# VH/VL Fv against a Marr-family transcriptional regulator: interface mutation log

A tyrosine at the end of a helix, just before a short glycine-containing loop, is the most distinctive feature of this site: an aromatic ring with a hydroxyl group, within reach of several binder loops at once. The target is a Marr-family transcriptional regulator from a Pseudomonadota bacterium, possibly one domain of it, and the family is known for DNA-binding proteins that control gene expression. The binder is an antibody Fv made of VH and VL. All structures and effects on this page were computed from models; nothing was measured at the bench.

Target sequence: MKKELIILQIGRIRDKANRFLTGELARHNLKGIAPSHGDILWALFTYGDLPMKKLSEIINRDKSTVTTLVNKLIKSGYAKRRTHDSDNRSSIISLTEKGNALRKNIWEISMALQKKAHQGLTDEEMETLMRLLIKVHDNF

Starting Fv, VH and VL: VH: QVQLVESGGGVVQPGRSLRLSCAASGFTFSSYDMHWVRQAPGKGLEWVALIAFVADLEYYSDSVKGRFTISRDNSKNTLYLQLKSLRPDDTAVYYCVGTQYFGFIILREHWGQGTLVTVSS VL: DIQMTQSPSSLSASIGDRVTITCRASRHILNDVNWYQHKPGRAPKLLIYEASTLEAGVPSRFSGSGSGTDFTFTISSLQPEDFATYYCQQSYNAPLAFGGGTKVDIK

A model of the two together, with the target as the first chain:
């Protein structure tokens, strides 16, 4: 059924986009970062330092997954953790100077992905696609 | 249809307080960052405060920090601004603004029509 | 805080003229600049985001360019409905900042 193919096709597009992004990360010589870090980096770029609980809420992922991703960023020197000043049971995640420097690379990689995704589509077609994808997104 | 409707503006004396409200409809309020932006008479637009869609994240301009408090109630689709210790230079039209990020996706935004706050003796 | 310095503060132009407005950020902000049109008694309207991308439904006579610290907004052929004040605004981080505005008067 064509209706069933919409969700399957979104998954296939994501998988292809992730392979493209992995290649772009390698081309930029960025180690210790995978496409799965994208939402964490955007949250930290946008909002600054965040408690782990807030980071999990912002990116809508379970705490164990976010912890694993954050620990990878810490090990690679892009992020750091400190004890929450008012709550010793939570940690504050921040970007290091090395981590903040990623913003330019991530922006360039995002532009390359956007350019790749737009091939063969008019601006009107892209706007329509985004509107429809938002409707589908809001059903969940 | 998207709507943001501000209320609670009026004329008050210096040192007094006001509470502004912004009622939202036609979009998923809980997924939006919400802002207050003001325009003083004869002046440009000035960002005032932000509350993220995760409600405990609040940011204030230096001109209002310590005097104004932004808050939201997602169950009522309503944004608030508590204005304390008002000064004549807080006189402005106050706009409610909603913005949305989808990871790296481009900003969607909605503006209200504004509510006038006049602070004078 | 990121400061946005906008110029000129006002200008007068005839219908059909090319109008150019500039905005300078106090530090490098990639392409994270929006341009707004504001008419008296109405809410500000987003015209351009990410320095150069037109918002849906915005006429193609509006354009933007720039990256880093220097940004330019252009109206290629001024129309009567373009009488307004125009603002740049940084969207690089959560605390937004607006330029001082440029009032465009039609001769």
């Amino acid at each position: 059924m064509k209706k069933e193919l919409i969700i399957l096709q979104i998954g296939r597009i994501r998988d292809k986009a992730n392979r493209f992004l992995t290649g772009e990360l390698a081309r930029h010589n960025l180690k210790g970062i995978a496409p799965s870090h994208g939402d964490i980096l955007w949250a930290l770029f946008t909002y600054g330092d965040l408690p782990m609980k807030k980071l999990s809420e912002i990116i809508n992922r379970d705490k164990s997954t976010v912890t694993t991703l954050v620990n990878k960023l810490i090990k690679s020197g892009y992020a750091k953790r400190r004890t929450h000043d008012s709550d010793n049971r939570s940690s504050i995640i921040s970007l290091t100077e090395k981590g903040n420097a990623l913003r330019k690379n991530i922006w360039e990689i995002s532009m390359a992905l956007q350019k790749k995704a737009h091939q063969g589509l008019t601006d009107e077609e892209m706007e329509t696609l985004m509107r429809l994808l938002i409707k589908v997104h809001d059903n969940f | 249809q998207v709507q943001l409707v501000e209320s609670g503006g009026g004329v008050v004396q210096p040192g007094r307080s006001l509470r502004l409200s912004c009622a939202a409809s036609g979009f998923t309020f809980s997924s939006y960052d919400m802002h207050w932006v003001r325009q003083a008479p004869g002046k440009g637009l000035e960002w005032v405060a932000l509350i993220a869609f995760v409600a405990d994240l609040e940011y204030y301009s230096d001109s209002v920090k310590g005097r104004f408090t932004i808050s939201r109630d997602n169950s009522k689709n309503t944004l608030y601004l508590q204005l304390k210790s008002l000064r004549p230079d807080d006189t402005a039209v106050y706009y409610c603004v909603g913005t949305q990020y989808f990871g790296f996706i481009i900003l969607r935004e909605h503006w209200g029509q504004g509510t006038l706050v006049t602070v004078s003796s | 805080d990121i400061q946005m310095t906008q110029s000129p503060s006002s200008l007068s132009a005839s219908i059909g003229d090319r109008v150019t407005i500039t905005c300078r950020a106090s530090r490098h902000i990639l392409n994270d600049v929006n341009w707004y049109q504001h008419k008296p008694g109405r809410a500000p309207k987003l015209l351009i985001y990410e320095a150069s991308t037109l918002e849906a439904g915005v006429p193609s006579r509006f354009s933007g360019s720039g990256s880093g610290t220097d940004f330019t907004f252009t109206i290629s052929s001024l129309q009567p409905e373009d009488f307004a004040t125009y603002y740049c605004q940084q969207s690089y981080n959560a605390p937004l900042a607006f330029g001082g505005g440029t009032k465009v008067d039609i001769k």

Numbering runs sequentially along each chain, so it does not follow an antibody numbering scheme.

## The starting interface

The tyrosine is Y47. In the starting model, VH D33 (CDR-H1) hydrogen-bonded to it, VH Y59 (CDR-H2) hydrogen-bonded to its backbone, and VH A52 and L57 (both CDR-H2) lay against it. Beside it, the target offered a greasy patch of W42, I106 and W107, which VH F104 (CDR-H3) partly covered, while VH F53 and V54 (CDR-H2) rested on I58.

Around this patch the target was basic. VH D56 (CDR-H2) formed a salt bridge with K54, and VL D32 (CDR-L1) formed one with R103. In CDR-L3, the backbones of VL Y92 and A94 hydrogen-bonded to R103 and to the backbone of T46.

## Step 1: VH I105T + VL P95F

Step 1 combined I105T in CDR-H3 with P95F in CDR-L3, and the predicted effect was positive. The double mutant became the template.

Neither I105 nor T105 held a steady target contact. VL P95 had none either, while F95 lightly touched T46 and Y47. Nearby, VH F104 gained packing against R103, and VL N93 gained packing against T46. The larger aromatic side chain at VL 95 may have helped by offering more surface to Y47, but the two mutations were not separated.

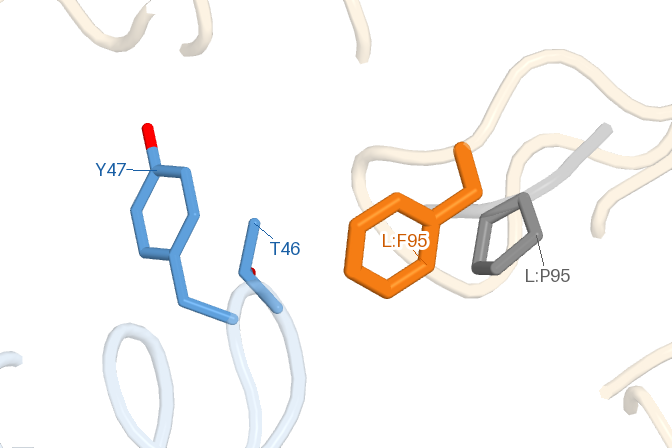
VL P95F, with the old side chain in gray, the new one in orange and target residues T46 and Y47 in blue. Here and below, any dashes link polar atoms that lie close in one sampled model; some don't hold up in repeat predictions, and the text doesn't count them.

## Step 2: VH Y101L

Y101L, a single mutation in CDR-H3, had a positive predicted effect and was carried forward in the template.

Y101 had packed against W42 and T46. L101 made only marginal contact with W42, T46 and Y47, so the gain did not come from its own contacts. Instead, VH V54 picked up W42 and Y47, and VH A55 picked up E57. The cost was on the light chain, where VL L30 let go of R103, K104 and W107. One plausible reading is that the smaller leucine left more room for CDR-H2 to approach the patch.

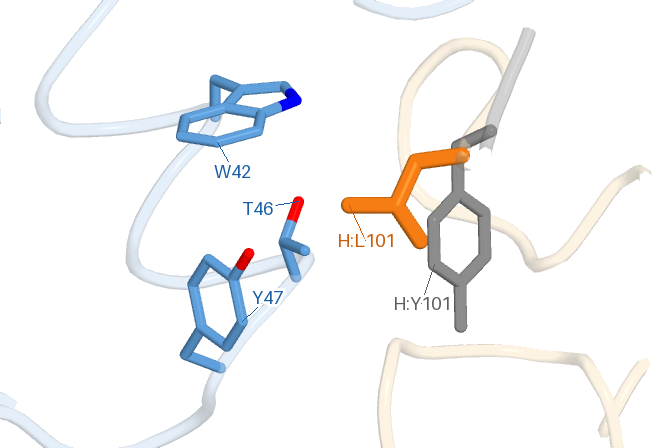
VH Y101L, with the old binder laid onto the new pose and target residues W42, T46 and Y47 drawn.

## Step 3: VH F53Y

The predicted effect of F53Y, in CDR-H2, was neutral, and the template kept F53.

By this stage F53 was packing against W42, and Y53 did the same. The two side chains differ by one hydroxyl, which found no recorded partner on the target. The shared aromatic ring probably accounts for the similar result.

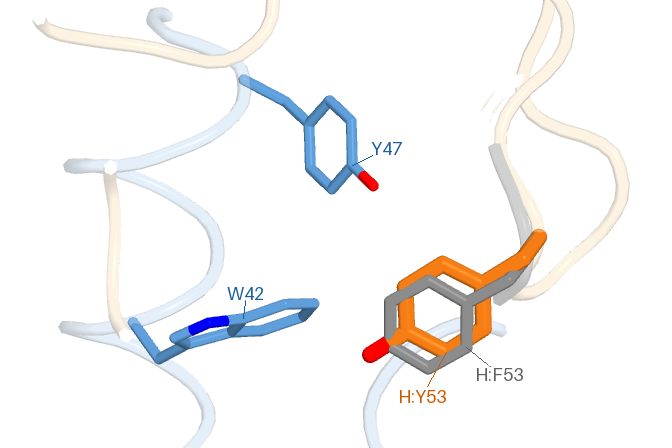
VH F53Y, with target residues W42 and Y47 drawn.

## Step 4: VH F102I + F104N

This pair in CDR-H3 had a negative predicted effect, so the template was unchanged.

F102 had rested on M111, a contact I102 did not keep. F104 had covered W42, F45, R103, I106 and W107. N104 kept only W42 from that set and added a hydrogen bond to T46. VL D32 gained a salt bridge with R103 and VL L30 packed there too, but VH V54 lost W42 and Y47, and VH A55 lost E57. A small polar side chain probably could not replace the hydrophobic surface of phenylalanine, although the pair left open how much each mutation contributed.

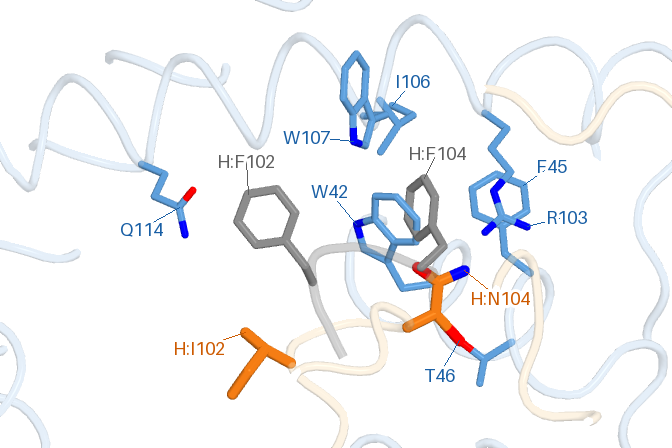
VH F104N and F102I, with target residues W42, F45, T46, R103, I106, W107 and Q114 drawn.

## Step 5: VH A52F + L57W

Step 5 enlarged two CDR-H2 side chains, and the predicted effect was negative. The template stayed as it was.

The new residues kept the old partners: F52 lay against Y47, as A52 had, and W57 still met Y47, L50, K54 and I58. The losses were next door. VH D33 no longer packed against Y47, and both F53 and V54 came away from W42, while VL D32 gained a salt bridge with R103. Added bulk may have crowded the neighboring side chains, but the pair does not show which position mattered more.

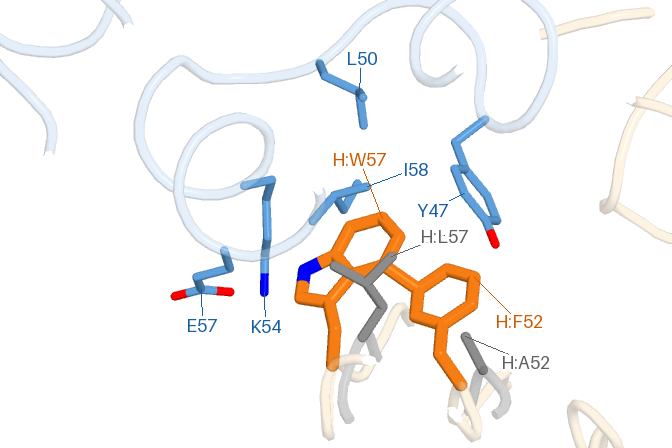
VH L57W and A52F, with the old binder laid onto the new pose and target residues Y47, L50, K54, E57 and I58 drawn.

## Step 6: VH A55V + L101M

With A55V in CDR-H2 and L101M in CDR-H3, the predicted effect was negative, and the template was retained.

The backbone of A55 had hydrogen-bonded to K54 while its side chain packed against E57 and I58. V55 kept the packing but lost the hydrogen bond. M101 grazed T46 alone, where L101 had also brushed W42 and Y47. In addition, V54 lost Y47 and L57 lost I58, against a new salt bridge from VL D32 to R103. The bulkier valine may have disturbed the close fit of CDR-H2, though L101M could equally have contributed.

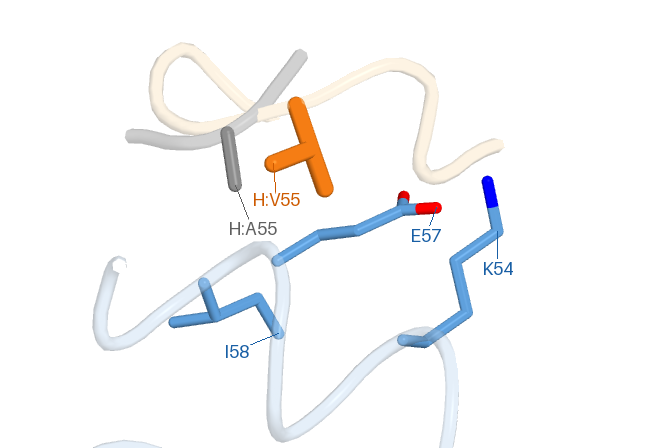
VH A55V, with target residues K54, E57 and I58 drawn.

## Step 7: VH D33E + F102Y + G103S

This triple mutant, one change in CDR-H1 and two in CDR-H3, had a negative predicted effect and did not replace the template.

E33 preserved both the hydrogen bond to Y47 and the packing against it. The changes in CDR-H3 were less conservative: Y102 lost M111 and only brushed W42, and S103 lost the backbone hydrogen bond that G103 had made to W42. The binding pose shifted, with F53 and V54 moving off W42 and toward I58 and E57. The more polar tyrosine may have suited the surroundings of M111 less well, but three simultaneous mutations prevent a firm assignment.

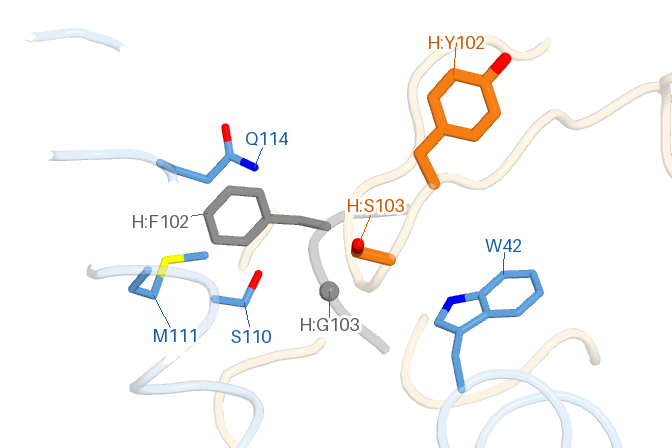
VH G103S and F102Y, with target residues W42, S110, M111 and Q114 drawn.

## Step 8: VH S31K + F53L + VL Y92E

Step 8 changed CDR-H1, CDR-H2 and CDR-L3 together. The predicted effect was strongly negative, and the template was kept.

VH S31 had touched I134 only lightly, and K31 made a similarly slight contact with D138. VH L53 had no steady target contact, whereas F53 had packed against W42. VL E92 gained a salt bridge with R103 and kept its backbone hydrogen bond there, but lost the side-chain hydrogen bond of Y92. The pose shifted, and V54 lost W42 and Y47. The new charge pair evidently did not offset the other changes; losing the aromatic ring at VH 53 is one likely contributor among three.

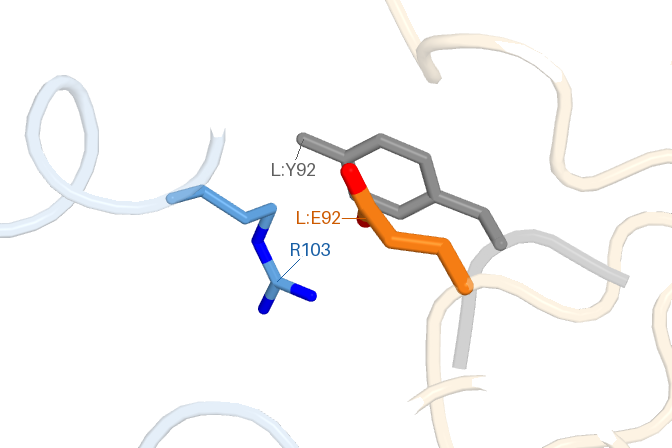
VL Y92E, with target residue R103 drawn.

## Step 9: VH D56G + R108S

D56G in CDR-H2 and R108S in CDR-H3 gave a neutral predicted effect, and the template was not replaced.

The salt bridge between D56 and K54 in the starting model was already absent from the template, where D56 only grazed K54. G56 did the same. R108 had likewise lost its early contact with I134, and S108 made none. With so little contact at either position, there was probably little to lose.

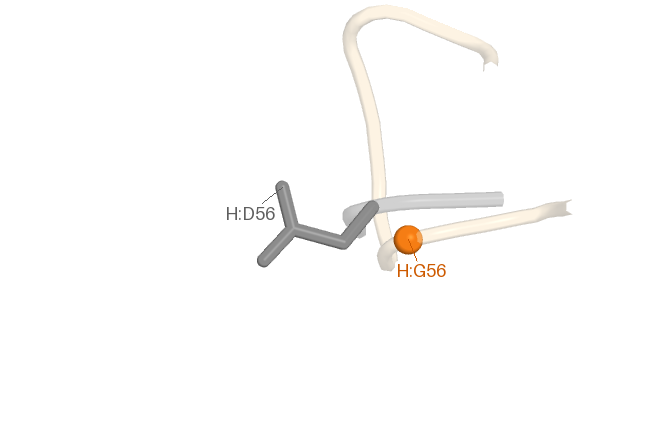
VH D56G, with no target residue close enough to be drawn.

## Step 10: VH F104N

Tested alone, F104N had a negative predicted effect, and the template kept F104.

Here N104 touched only W42 and R103, both lightly, in place of the broad contact F104 made with W42, F45, R103, I106 and W107. The pose shifted, and F53 and V54 lost W42. VH D56 regained its salt bridge with K54, without rescuing the prediction. This step isolated the mutation from F102I and supports the same inference as before: the greasy patch called for a large hydrophobic side chain, not a small polar one.

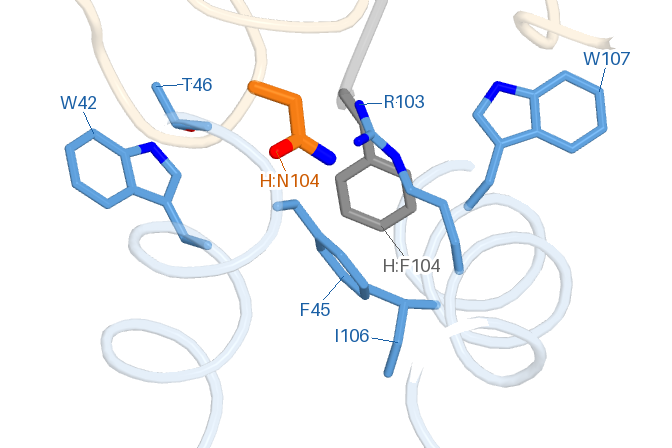
VH F104N, with target residues W42, F45, T46, R103, I106 and W107 drawn.

## Step 11: VH A55V + VL A94F + F95V

This combination of one CDR-H2 and two CDR-L3 mutations had a negative predicted effect, leaving the template unchanged.

V55 kept the backbone hydrogen bond to K54 this time but lost the packing against E57 and I58, the reverse of step 6. VL F94 retained its backbone pairing with T46 and its contact with Y47, though it no longer packed against T46. VL V95 had no steady contact, whereas F95 had rested on Y47. The pose shifted, and VH F53 and V54 again left W42. The smaller, non-aromatic valine at VL 95 may have given up useful surface, but the effect cannot be divided among the three.

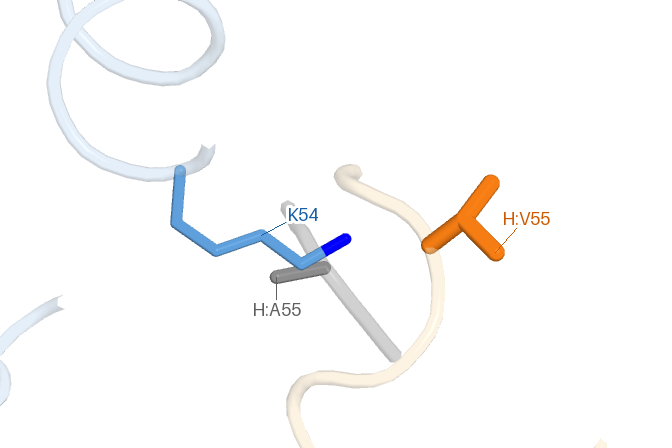
VH A55V, with the old binder laid onto the new pose and target residue K54 drawn.

## Step 12: VH S30G + F102L

S30G in CDR-H1 and F102L in CDR-H3 together had a positive predicted effect, and both entered the template.

G30 still only grazed I134, as S30 had. L102 kept the contact with M111 and added W107. Elsewhere in CDR-H1, T28 gained hydrogen bonds to E127 through both its backbone and its side chain, and packed against R131. V54 lost W42, and A55 lost its backbone hydrogen bond to K54. Leucine probably suited this hydrophobic spot, but the share owed to S30G is unknown.

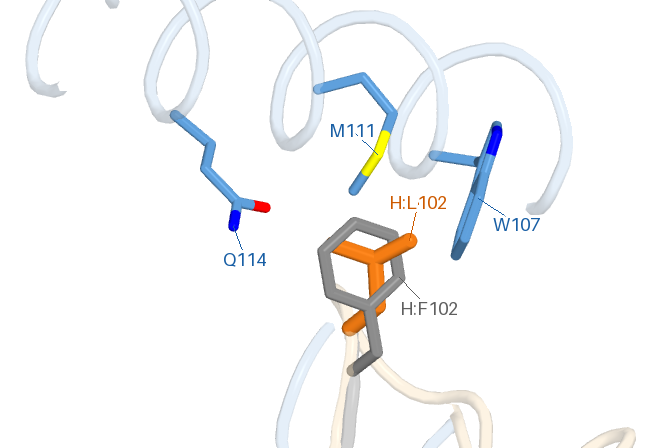
VH F102L, with target residues W107, M111 and Q114 drawn.

## Step 13: VH V54I + D56N + VL D32N

The predicted effect of this triple mutant was positive, and it became the template.

VH I54 kept I58 but lost Y47. N56 grazed K54 just as D56 had. VL N32 only lightly touched R103, where D32 had formed a salt bridge. The one recorded gain was the return of the A55 backbone hydrogen bond to K54. These contacts do not clearly explain the improvement, and no single mutation can be credited.

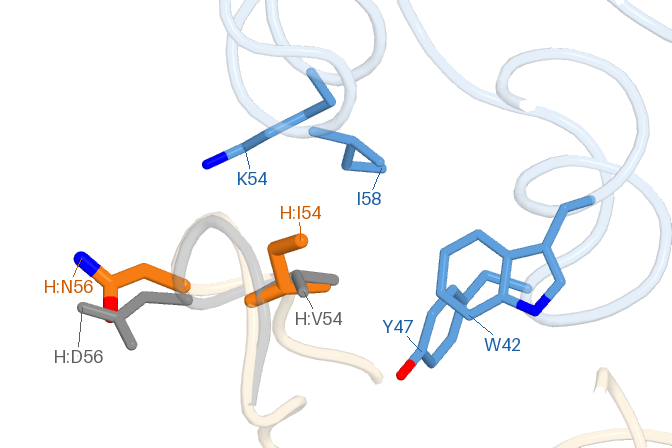
VH V54I and D56N, with target residues W42, Y47, K54 and I58 drawn.

## Step 14: VH G30I + F104I

With G30I in CDR-H1 and F104I in CDR-H3, the predicted effect was strongly negative, and the template from step 13 stood.

I30 gained packing against I134. I104, however, kept only W107 from a set that had included W42, F45, T46, R103 and I106. S31 lost M130, and L102 lost both W107 and M111. Isoleucine is hydrophobic but smaller than phenylalanine and has no ring, so it probably covered too little of the patch, although G30I may also have contributed.

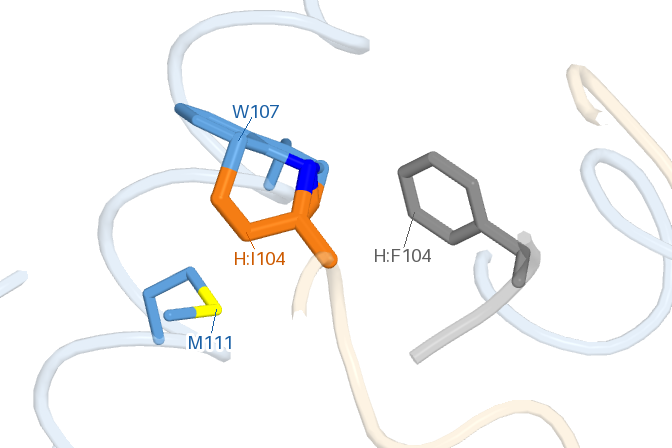
VH F104I, with the old binder laid onto the new pose and target residues W107 and M111 drawn.

## The final design

The best design overall was the step 13 template, with a strongly positive predicted effect relative to the start. It carried VH S30G, V54I, D56N, Y101L, F102L and I105T, and VL D32N and P95F.

Final Fv, VH and VL: VH: QVQLVESGGGVVQPGRSLRLSCAASGFTFGSYDMHWVRQAPGKGLEWVALIAFIANLEYYSDSVKGRFTISRDNSKNTLYLQLKSLRPDDTAVYYCVGTQLLGFTILREHWGQGTLVTVSS VL: DIQMTQSPSSLSASIGDRVTITCRASRHILNNVNWYQHKPGRAPKLLIYEASTLEAGVPSRFSGSGSGTDFTFTISSLQPEDFATYYCQQSYNAFLAFGGGTKVDIK

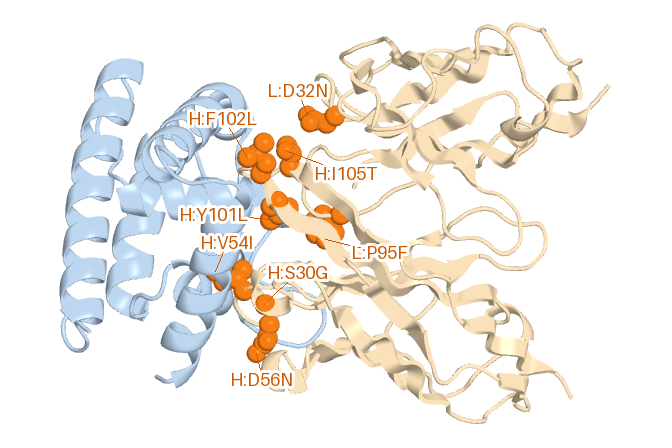
The whole final complex, with the target in pale blue, the binder in pale orange and the side chains that differ from the start as orange spheres.

## What this target wants from a binder

The predictions favored a large aromatic side chain at VH 104, facing W42, F45, I106 and W107. Asparagine was unfavorable there on its own, and isoleucine was part of a strongly negative pair. At VH 53, phenylalanine and tyrosine were equivalent against W42, while leucine appeared only in a strongly negative combination.

At VH 101, leucine was favored over tyrosine in a direct test. At VH 102, leucine came with a positive step, and isoleucine and tyrosine with negative ones, always in company. VL F95 followed the same pattern: it arrived in a positive pair, and its replacement by valine fell in a negative triple.

Around Y47, the final model relied on VH D33 and Y59 for hydrogen bonds and on compact A52 and L57 for packing. Larger residues at 52 and 57 were unfavorable as a pair, and A55V was present in two negative steps, so extra bulk in CDR-H2 looked risky. The backbone hydrogen bond from VH G103 to W42 also seemed worth keeping, though G103S was never tested alone.

Charge was a weaker guide. K54 and R103 invited acidic partners, yet losing the salt bridge to R103 accompanied a positive step, and gaining one accompanied several negative steps. Overall, the predictions favored covering the greasy patch and keeping the loops around Y47 compact over adding charge pairs at its edge.